Replacements in an antibody Fv against an archaeal THUMP domain

The binder covered one face of a helix and the loops on either side of it, a surface mixing small nonpolar patches with charged side chains. The target was the THUMP domain of a probable tRNA sulfurtransferase from Thermococcus kodakarensis.

Target sequence: REATEVLTRVFGIVSLSPAMEVDAELEKINKTALKLFRKKKRELNLEKPKFRVTARRITKEFPLKSPEIQAKVGEYILENEESEVNLHEYDIEVGVELMEGKAYIFVDK

Starting Fv: VH: QVQLVQSGAEVKKPGASVKVSCKAFGYSFTNYYIHWVRQAPGQGLEWVGWINLFDGDTNYAQKFQGRVTMTRDTSISTAYMELSRLRSDDTAVYYCARTLFVYSRFDIWGQGTMVTVSS VL: DIQMTQSPSSVSASVGDRVTIACRASESVLKYLNWYQQRPGKAPQLLIYAAKKLHSGVPSRFSGSGSGTDFTLTINSLQPEDFATYYCQQVYISPVTFGGGTKLEIK

Folding the sequences together gives this model.
């Protein structure tokens, strides 16, 4: 399931990136983030890409706060795909934005 | 080798402040968080808070809000915890520990710093 | 805040015994549960993370099980160096909370 393209800073996204819309549930967020991470990794043709995760709650009904979401998604990716966390120098940035019971997951350079 | 080395034991009077340091070796300091945990003599572990070493953001347990300040100096790979308006029940060993993600496993701990508060 | 309750508070056992320590969360922490060993006079050390995963260098006689609210740490064939206090910790949601500890004494 894919949300519309984001052309503005509506979700804090500065560049155009396709996003996947899923229900705001940690398991669905994690699986979708991993799927998009793997796709981007293949597109970049990297064996061990550096990444970071950013999360933002546009509306605040989701029970986990942004740092908690970042930690869980980042840990899930690291445990399930050859990669390295680096906040300073990264090949892939995984974004998660929570709004009105939905999560919007995207990857960027 | 990866390790955290803390400053030495401190003896303080009630009302004073203490600042404990935690120096990191063998890894990329600013890609991690530092948590502070204390342990009163004969007691369990009590979480004090964390600092994001990348951007300096902090989060403190409610019990310590207003009395604790966590900082870092990235040029020397060192985190600090300062606790003010000390009282006798702040007597404890204070540990630093790192995490890769803010809420994950504490895989490396400092050796601990004993802070004794007595008249 | 999620309260973590450990039982028993202490246990005495002999070398070679099998020991099981329980940790119960006041609400679900899913799998976000860690175990630490603290030898007398030393800092805690990570044993188990994500409820069941053995940290690097930890002997295979240690195992973790459970999810949600009920967790156990098991030590098979207890060794003299296992004399320590054991703590569970949830890292599901802030604030981070620890169990009260279980002191393992060797007879």
């Amino acid at each position: 399931r894919e949300a519309t393209e984001v052309l503005t800073r509506v979700f804090g996204i500065v560049s155009l990136s396709p996003a996947m819309e899923v229900d705001a549930e940690l398991e669905k967020i994690n699986k979708t983030a991993l799927k998009l991470f793997r796709k981007k990794k293949r597109e970049l043709n990297l064996e061990k890409p550096k990444f970071r995760v950013t999360a933002r709650r546009i509306t605040k009904e989701f029970p986990l706060k942004s740092p908690e979401i970042q930690a869980k998604v980042g840990e899930y990716i690291l445990e399930n795909e050859e990669s390295e966390v680096n906040l300073h120098e990264y090949d892939i940035e995984v974004g998660v934005e929570l709004m009105e019971g939905k999560a919007y997951i995207f990857v960027d350079k | 080798q990866v390790q955290l080395v803390q400053s030495g034991a401190e003896v303080k009077k009630p009302g004073a402040s203490v600042k404990v340091s935690c120096k990191a070796f063998g890894y990329s300091f600013t890609n991690y968080y530092i948590h502070w945990v204390r342990q009163a003599p004969g007691q369990g572990l009590e979480w004090v808070g964390w600092i994001n070493l990348f951007d300096g953001d902090t989060n403190y347990a409610q019990k310590f809000q207003g009395r604790v300040t966590m900082t870092r100096d990235t040029s020397i790979s060192t985190a600090y915890m300062e606790l003010s308006r000390l009282r006798s029940d702040d007597t404890a060993v204070y540990y630093c520990a790192r995490t890769l993600f803010v809420y994950s496993r504490f895989d490396i701990w400092g050796q601990g710093t004993m802070v004794t508060v007595s008249s | 805040d999620i309260q973590m309750t450990q039982s028993p508070s202490s246990v005495s056992a002999s070398v070679g015994d099998r020991v099981t320590i329980a940790c119960r969360a006041s609400e679900s922490v899913l799998k976000y549960l860690n175990w630490y060993q603290q030898r007398p006079g030393k800092a805690p050390q990570l044993l188990i993370y994500a409820a069941k995963k053995l940290h690097s260098g930890v002997p295979s006689r240690f195992s973790g099980s459970g999810s949600g609210t009920d967790f156990t740490l098991t030590i098979n064939s207890l060794q003299p160096e296992d004399f320590a206090t054991y703590y569970c910790q949830q890292v599901y949601i802030s604030p981070v909370t620890f169990g009260g500890g279980t002191k393992l004494e060797i007879k």

All structures and binding changes here were predicted by computation, and none was observed experimentally. Numbering runs sequentially along each chain and follows no antibody scheme. Binder residues are marked heavy or light, and unmarked residues are the target's. Each variant was compared with the parent sequence, the best design up to that point.

The first variant was heavy Asn31→Tyr/light Val91→Asp. The asparagine had rested against Asn86 and hydrogen-bonded to the Leu87 backbone, while the valine's backbone bonded to Lys72. The predicted grip loosened greatly. The tyrosine bonded to Asn86 instead, and heavy Thr30 lost His88, although the aspartate kept the Lys72 bond. The larger ring may have displaced the heavy chain from this target loop.

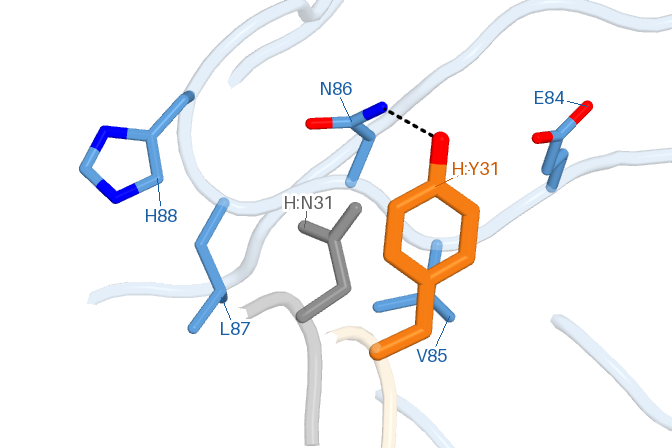
Heavy Asn31→Tyr beside Asn86, Leu87 and His88, with the old side chain gray, the new one orange and target residues blue. Dashes in these pictures mark polar contacts in a single prediction; some don't hold up in repeat predictions, and the text doesn't count them.

Heavy Thr30→Ala/light Tyr92→Leu replaced a threonine hydrogen-bonded to His88 and a tyrosine lying against Leu64 and Lys72. Owing to the pair, the modelled complex weakened sharply. Alanine, lacking a hydroxyl, only grazed His88, and leucine kept Lys72 but missed Leu64. Either loss could have mattered.

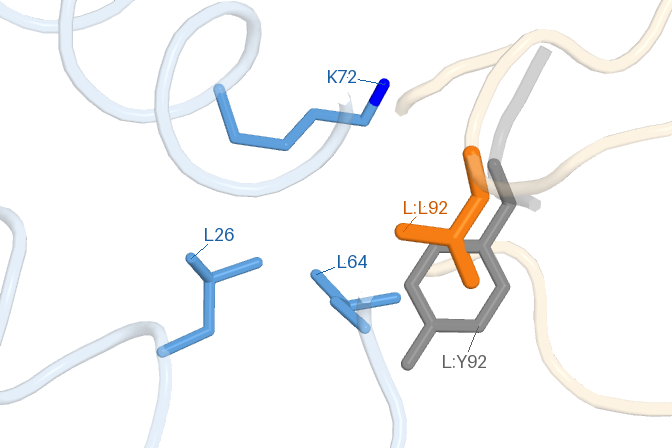
Light Tyr92→Leu with target Leu26, Leu64 and Lys72.

Heavy Phe101→Leu changed a CDR-H3 ring that sat on Ala71, Gly74, Glu75, Leu78 and Val85. It was predicted to benefit binding and was carried forward. Leucine kept all but Leu78, and heavy Trp50 reached Pro67, although the salt bridge from heavy Arg105 to Glu75 disappeared. A smaller aliphatic side chain perhaps seated better on the helix at its alanine and glycine.

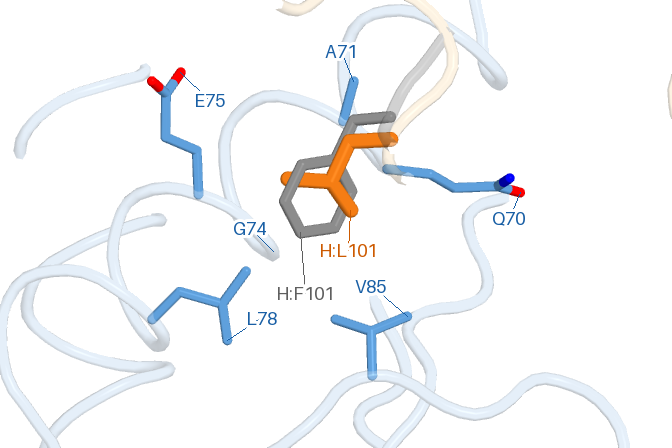
Heavy Phe101→Leu with target Ala71, Gly74, Glu75, Leu78 and Val85.

Heavy Asn31→Arg/light Tyr32→Lys replaced the asparagine at Asn86 and Leu87 and a tyrosine resting on Lys72. The variant showed greatly reduced predicted binding. It could not be placed reliably on the target, so contacts offered no explanation.

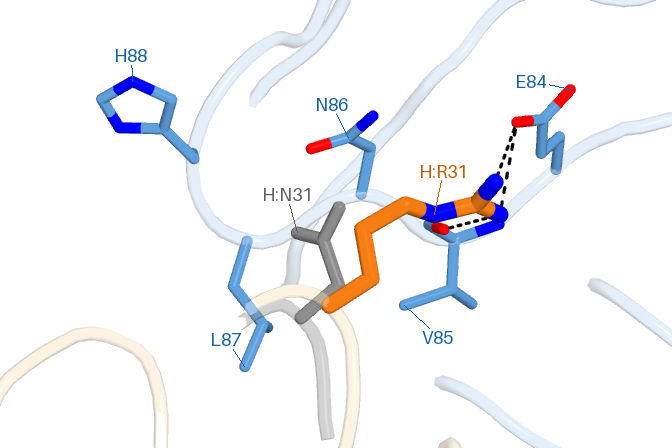
Heavy Asn31→Arg with the target stretch from Glu84 to His88.

Heavy Asn31→Ile/light Tyr32→Glu revisited those same contacts. It rendered the binder far less potent in the prediction. The new residues still touched Asn86 and Lys72, respectively, but isoleucine could not bond to the Leu87 backbone, and heavy Thr30 again lost His88. Packing alone seemed a poor substitute for the amide.

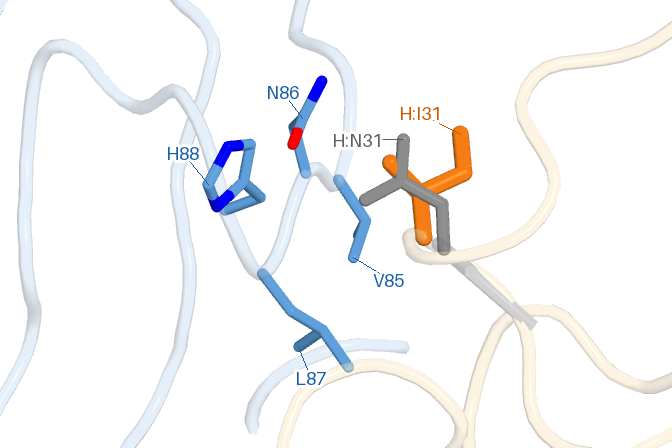
Heavy Asn31→Ile with target Val85 through His88.

In light Tyr32→Phe/light Ser94→Tyr, the old tyrosine had leaned on Lys72 and the serine's backbone had bonded to Glu68. The computed grip probably loosened. Both interactions survived, while neighbouring light Ile93 slipped off Glu68. The contacts gave no clear cause.

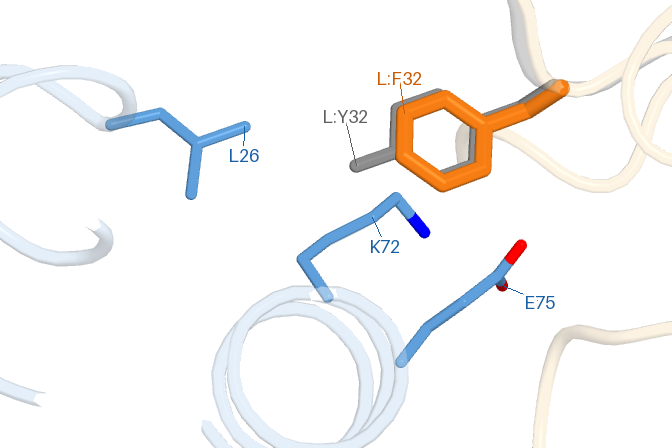
Light Tyr32→Phe with target Leu26, Lys72 and Glu75.

Heavy Phe54→Tyr added a hydroxyl to the CDR-H2 ring covering Leu87 and His88. The modelled complex stayed about as stable as before, and the parent sequence was retained. Tyrosine covered the same residues, suggesting that the hydroxyl was tolerated but added little.

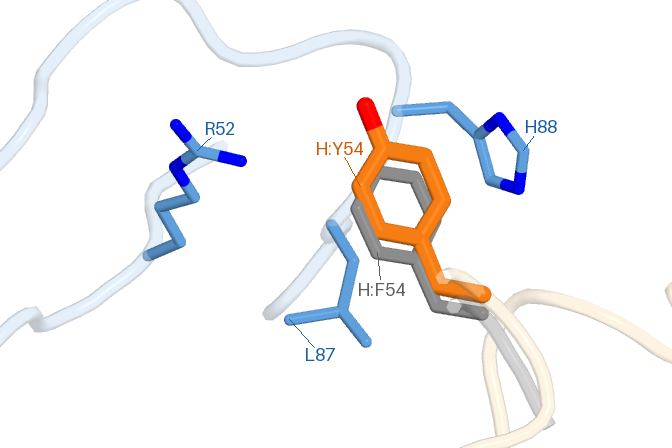
Heavy Phe54→Tyr with target Arg52, Leu87 and His88.

Heavy Leu101→Ile/light Lys31→Tyr altered the leucine on the helix face and a lysine salt-bridged to Glu79. The pair was predicted to be roughly neutral for binding and was not kept. Isoleucine held Ala71 and Gly74 and traded Glu75 and Val85 for Leu78, while tyrosine hardly reached Glu79. Either both changes were mild or their effects cancelled.

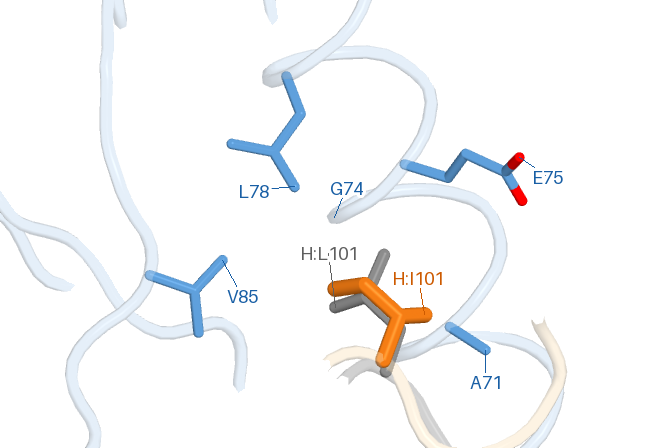
Heavy Leu101→Ile with target Ala71, Gly74 and Leu78.

Heavy Asn31→His/heavy Leu101→Phe changed the asparagine bonded to Leu87 and the leucine over Ala71 and Gly74. The variant showed much weaker computed binding. Phenylalanine regained Leu78, but histidine merely brushed Asn86, and the bond from heavy Thr30 to His88 broke. Given the earlier results at these positions, both replacements plausibly contributed.

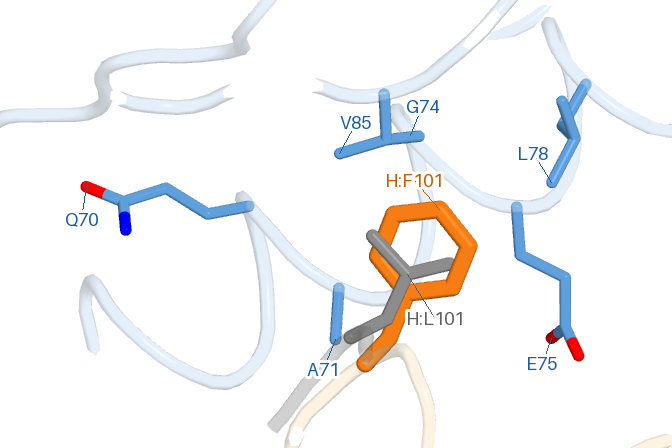
Heavy Leu101→Phe with target Ala71, Gly74, Glu75 and Leu78.

Light Tyr92→Gln/light Ser94→Tyr replaced the ring against Leu64 and Lys72 and the serine bonded to Glu68. It left the binder with far lower predicted potency. The backbone bonds persisted, but glutamine reproduced none of the ring's packing, and light Ile93 also left Leu64. Losing that nonpolar cover was a likely cost.

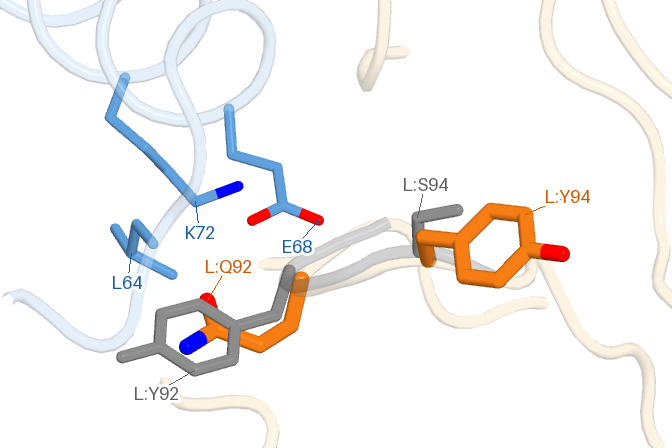
Light Tyr92→Gln/light Ser94→Tyr with target Leu64, Glu68 and Lys72.

Heavy Leu100→Val/light Ile93→Asn changed a leucine touching Val85 and an isoleucine touching Leu64 and Glu68. The modelled grip slackened severely. Valine still met Val85, but asparagine only skimmed Glu68 and Lys72, and the bonds from heavy Thr30 to His88 and heavy Asn31 to Leu87 were lost. Reduced nonpolar bulk on both chains may have shifted the Fv.

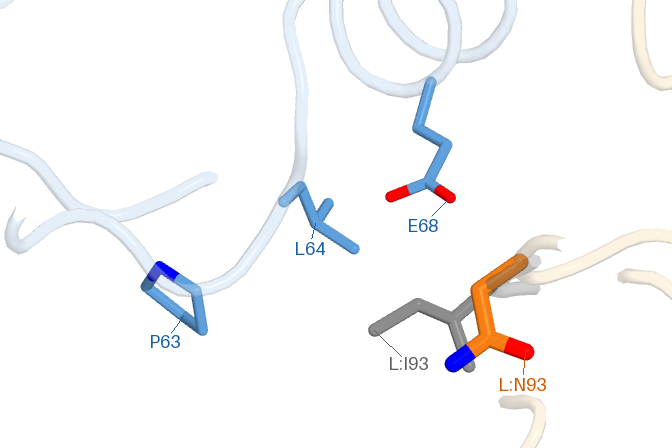
Light Ile93→Asn with target Pro63, Leu64 and Glu68.

Heavy Ser28→Asp/heavy Phe54→Leu involved a serine with no lasting target contact and the ring over Leu87 and His88. With these replacements, the predicted complex strengthened slightly, and the variant became the parent sequence. Aspartate hydrogen-bonded to His88, leucine preserved the ring's contacts, and heavy Asn31 gained a bond to the Val85 backbone. The added polar contacts may have helped, though neither replacement was tested alone.

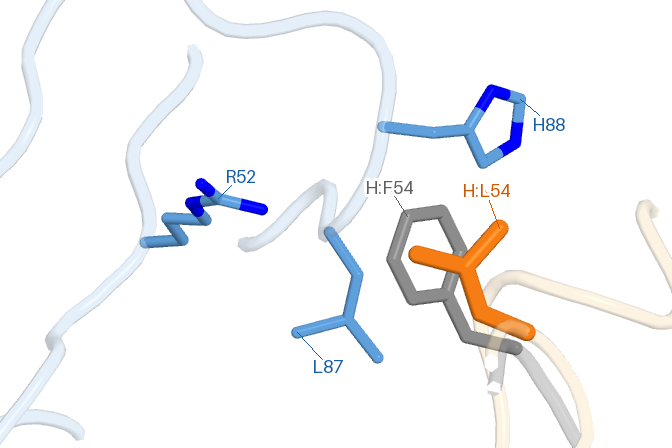
Heavy Phe54→Leu with target Arg52, Leu87 and His88.

Heavy Leu54→Phe/heavy Leu101→Phe restored the starting rings where leucines met Leu87 and His88 and the helix face. This was computed to be detrimental to binding. Contact with Leu78 and the salt bridge to Glu75 returned, but heavy Asp28 lost His88, and heavy Asn31 lost Val85 and Asn86. The bulkier pair apparently compromised the fit of CDR-H1.

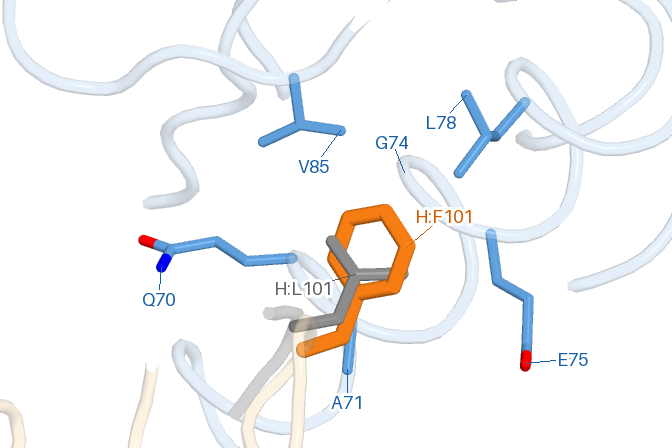
Heavy Leu101→Phe with target Ala71, Glu75, Leu78 and Val85.

Heavy Leu100→Met exchanged the CDR-H3 leucine lying on Val85. The variant showed reduced predicted binding. Methionine still reached Val85, but heavy Thr30 lost its bond to His88, as it had in the valine variant. Leucine's particular shape may have helped position the neighbouring loop.

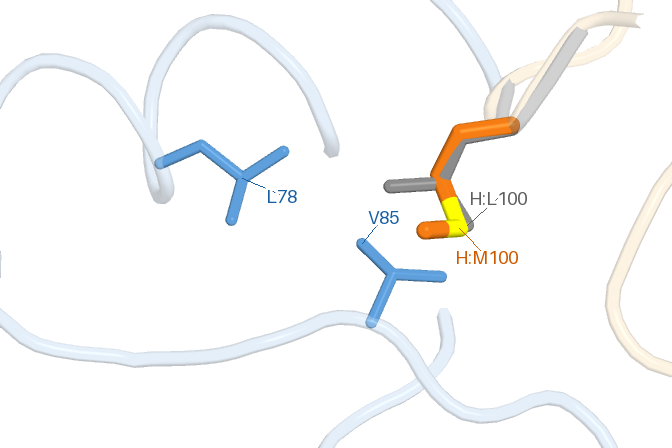
Heavy Leu100→Met with target Leu78 and Val85.

Light Lys53→His replaced a CDR-L2 lysine salt-bridged to Glu79. It rendered the binder slightly less potent in the model. Histidine, shorter and mostly uncharged, made no persistent target contact, suggesting that the bridge had contributed modestly.

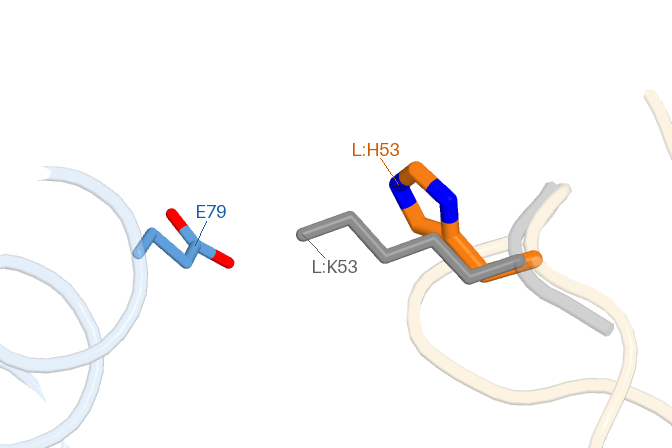
Light Lys53→His with target Glu79.

Heavy Tyr103→Met/light Tyr92→Gln exchanged one ring on Pro67 and Glu68 and another on Leu64 and Lys72. The predicted grip became far looser. Methionine made only glancing contacts, and glutamine kept just the backbone bond to Lys72. Flexible side chains seemed unable to stand in for these broad aromatic surfaces.

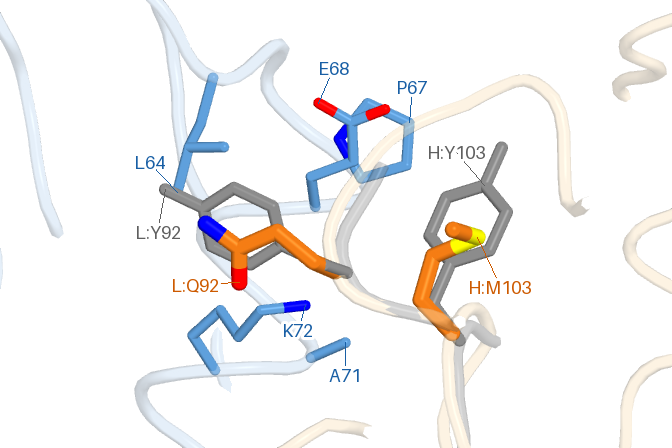
Heavy Tyr103→Met/light Tyr92→Gln with target Leu64, Pro67, Glu68, Ala71 and Lys72.

Heavy Val102→Pro/light Ile93→Lys changed a valine touching Pro67 and an isoleucine touching Glu68. Owing to the pair, the modelled complex strengthened, and both were kept. Proline spread across Pro67, Gln70 and Ala71, heavy Tyr33 gained a hydrogen bond to Gln70, and lysine lay along Glu68 without forming a salt bridge. Proline may have stiffened CDR-H3 in a suitable shape, while lysine's long chain preserved packing that asparagine had not. Their separate contributions remained unknown.

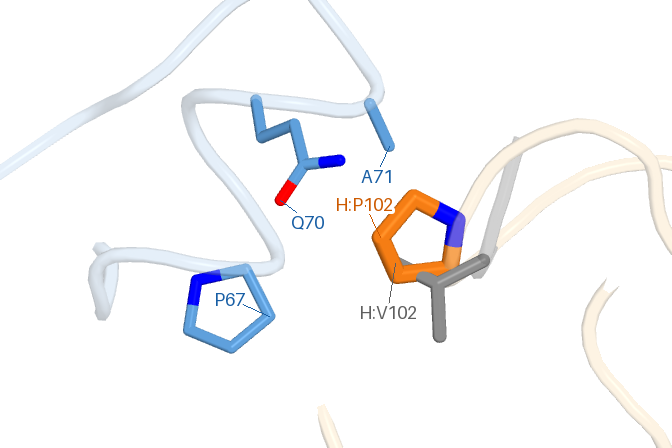
Heavy Val102→Pro with target Pro67, Gln70 and Ala71.

The best design overall carried heavy Ser28→Asp/heavy Phe54→Leu/heavy Phe101→Leu/heavy Val102→Pro/light Ile93→Lys. It was predicted to bind far better than the starting Fv, and its interface was modelled with confidence.

Final Fv: VH: QVQLVQSGAEVKKPGASVKVSCKAFGYDFTNYYIHWVRQAPGQGLEWVGWINLLDGDTNYAQKFQGRVTMTRDTSISTAYMELSRLRSDDTAVYYCARTLLPYSRFDIWGQGTMVTVSS VL: DIQMTQSPSSVSASVGDRVTIACRASESVLKYLNWYQQRPGKAPQLLIYAAKKLHSGVPSRFSGSGSGTDFTLTINSLQPEDFATYYCQQVYKSPVTFGGGTKLEIK

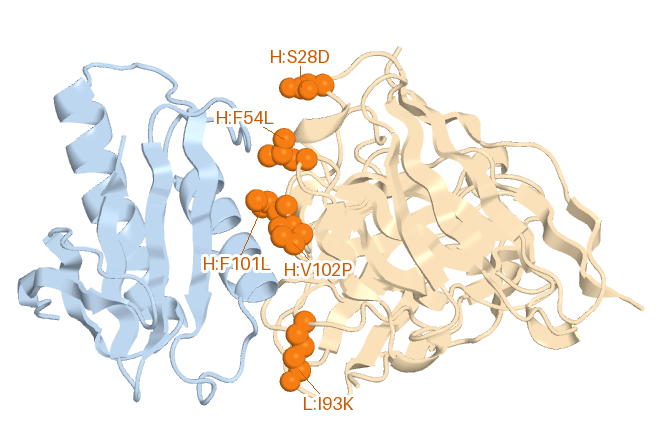
The whole final complex, with the target pale blue, the binder pale orange and side chains that differ from the start as orange spheres.

At the target loop from Val85 to His88, the predictions favored short hydrogen-bonding side chains: heavy Asp28, heavy Thr30 and heavy Asn31. Beside them, heavy position 100 preferred leucine, while heavy position 54 accepted leucine or an aromatic ring. Against the helix, they favored leucine over phenylalanine at heavy position 101, and heavy Pro102 together with light Lys93. The better designs also kept heavy Tyr103 over Pro67 and Glu68, light Tyr92 over Leu64 and Lys72, light Tyr32 on Lys72, and light Lys53 paired with Glu79.

The predictions argued against replacing heavy Asn31, removing those tyrosine rings, or disturbing the hydrogen bond from heavy Thr30 to His88, although most of that evidence came from paired replacements. Overall, they favored compact nonpolar residues on the middle of the helix, aromatic cover around its beginning, and well-placed hydrogen bonds along the loop that follows it.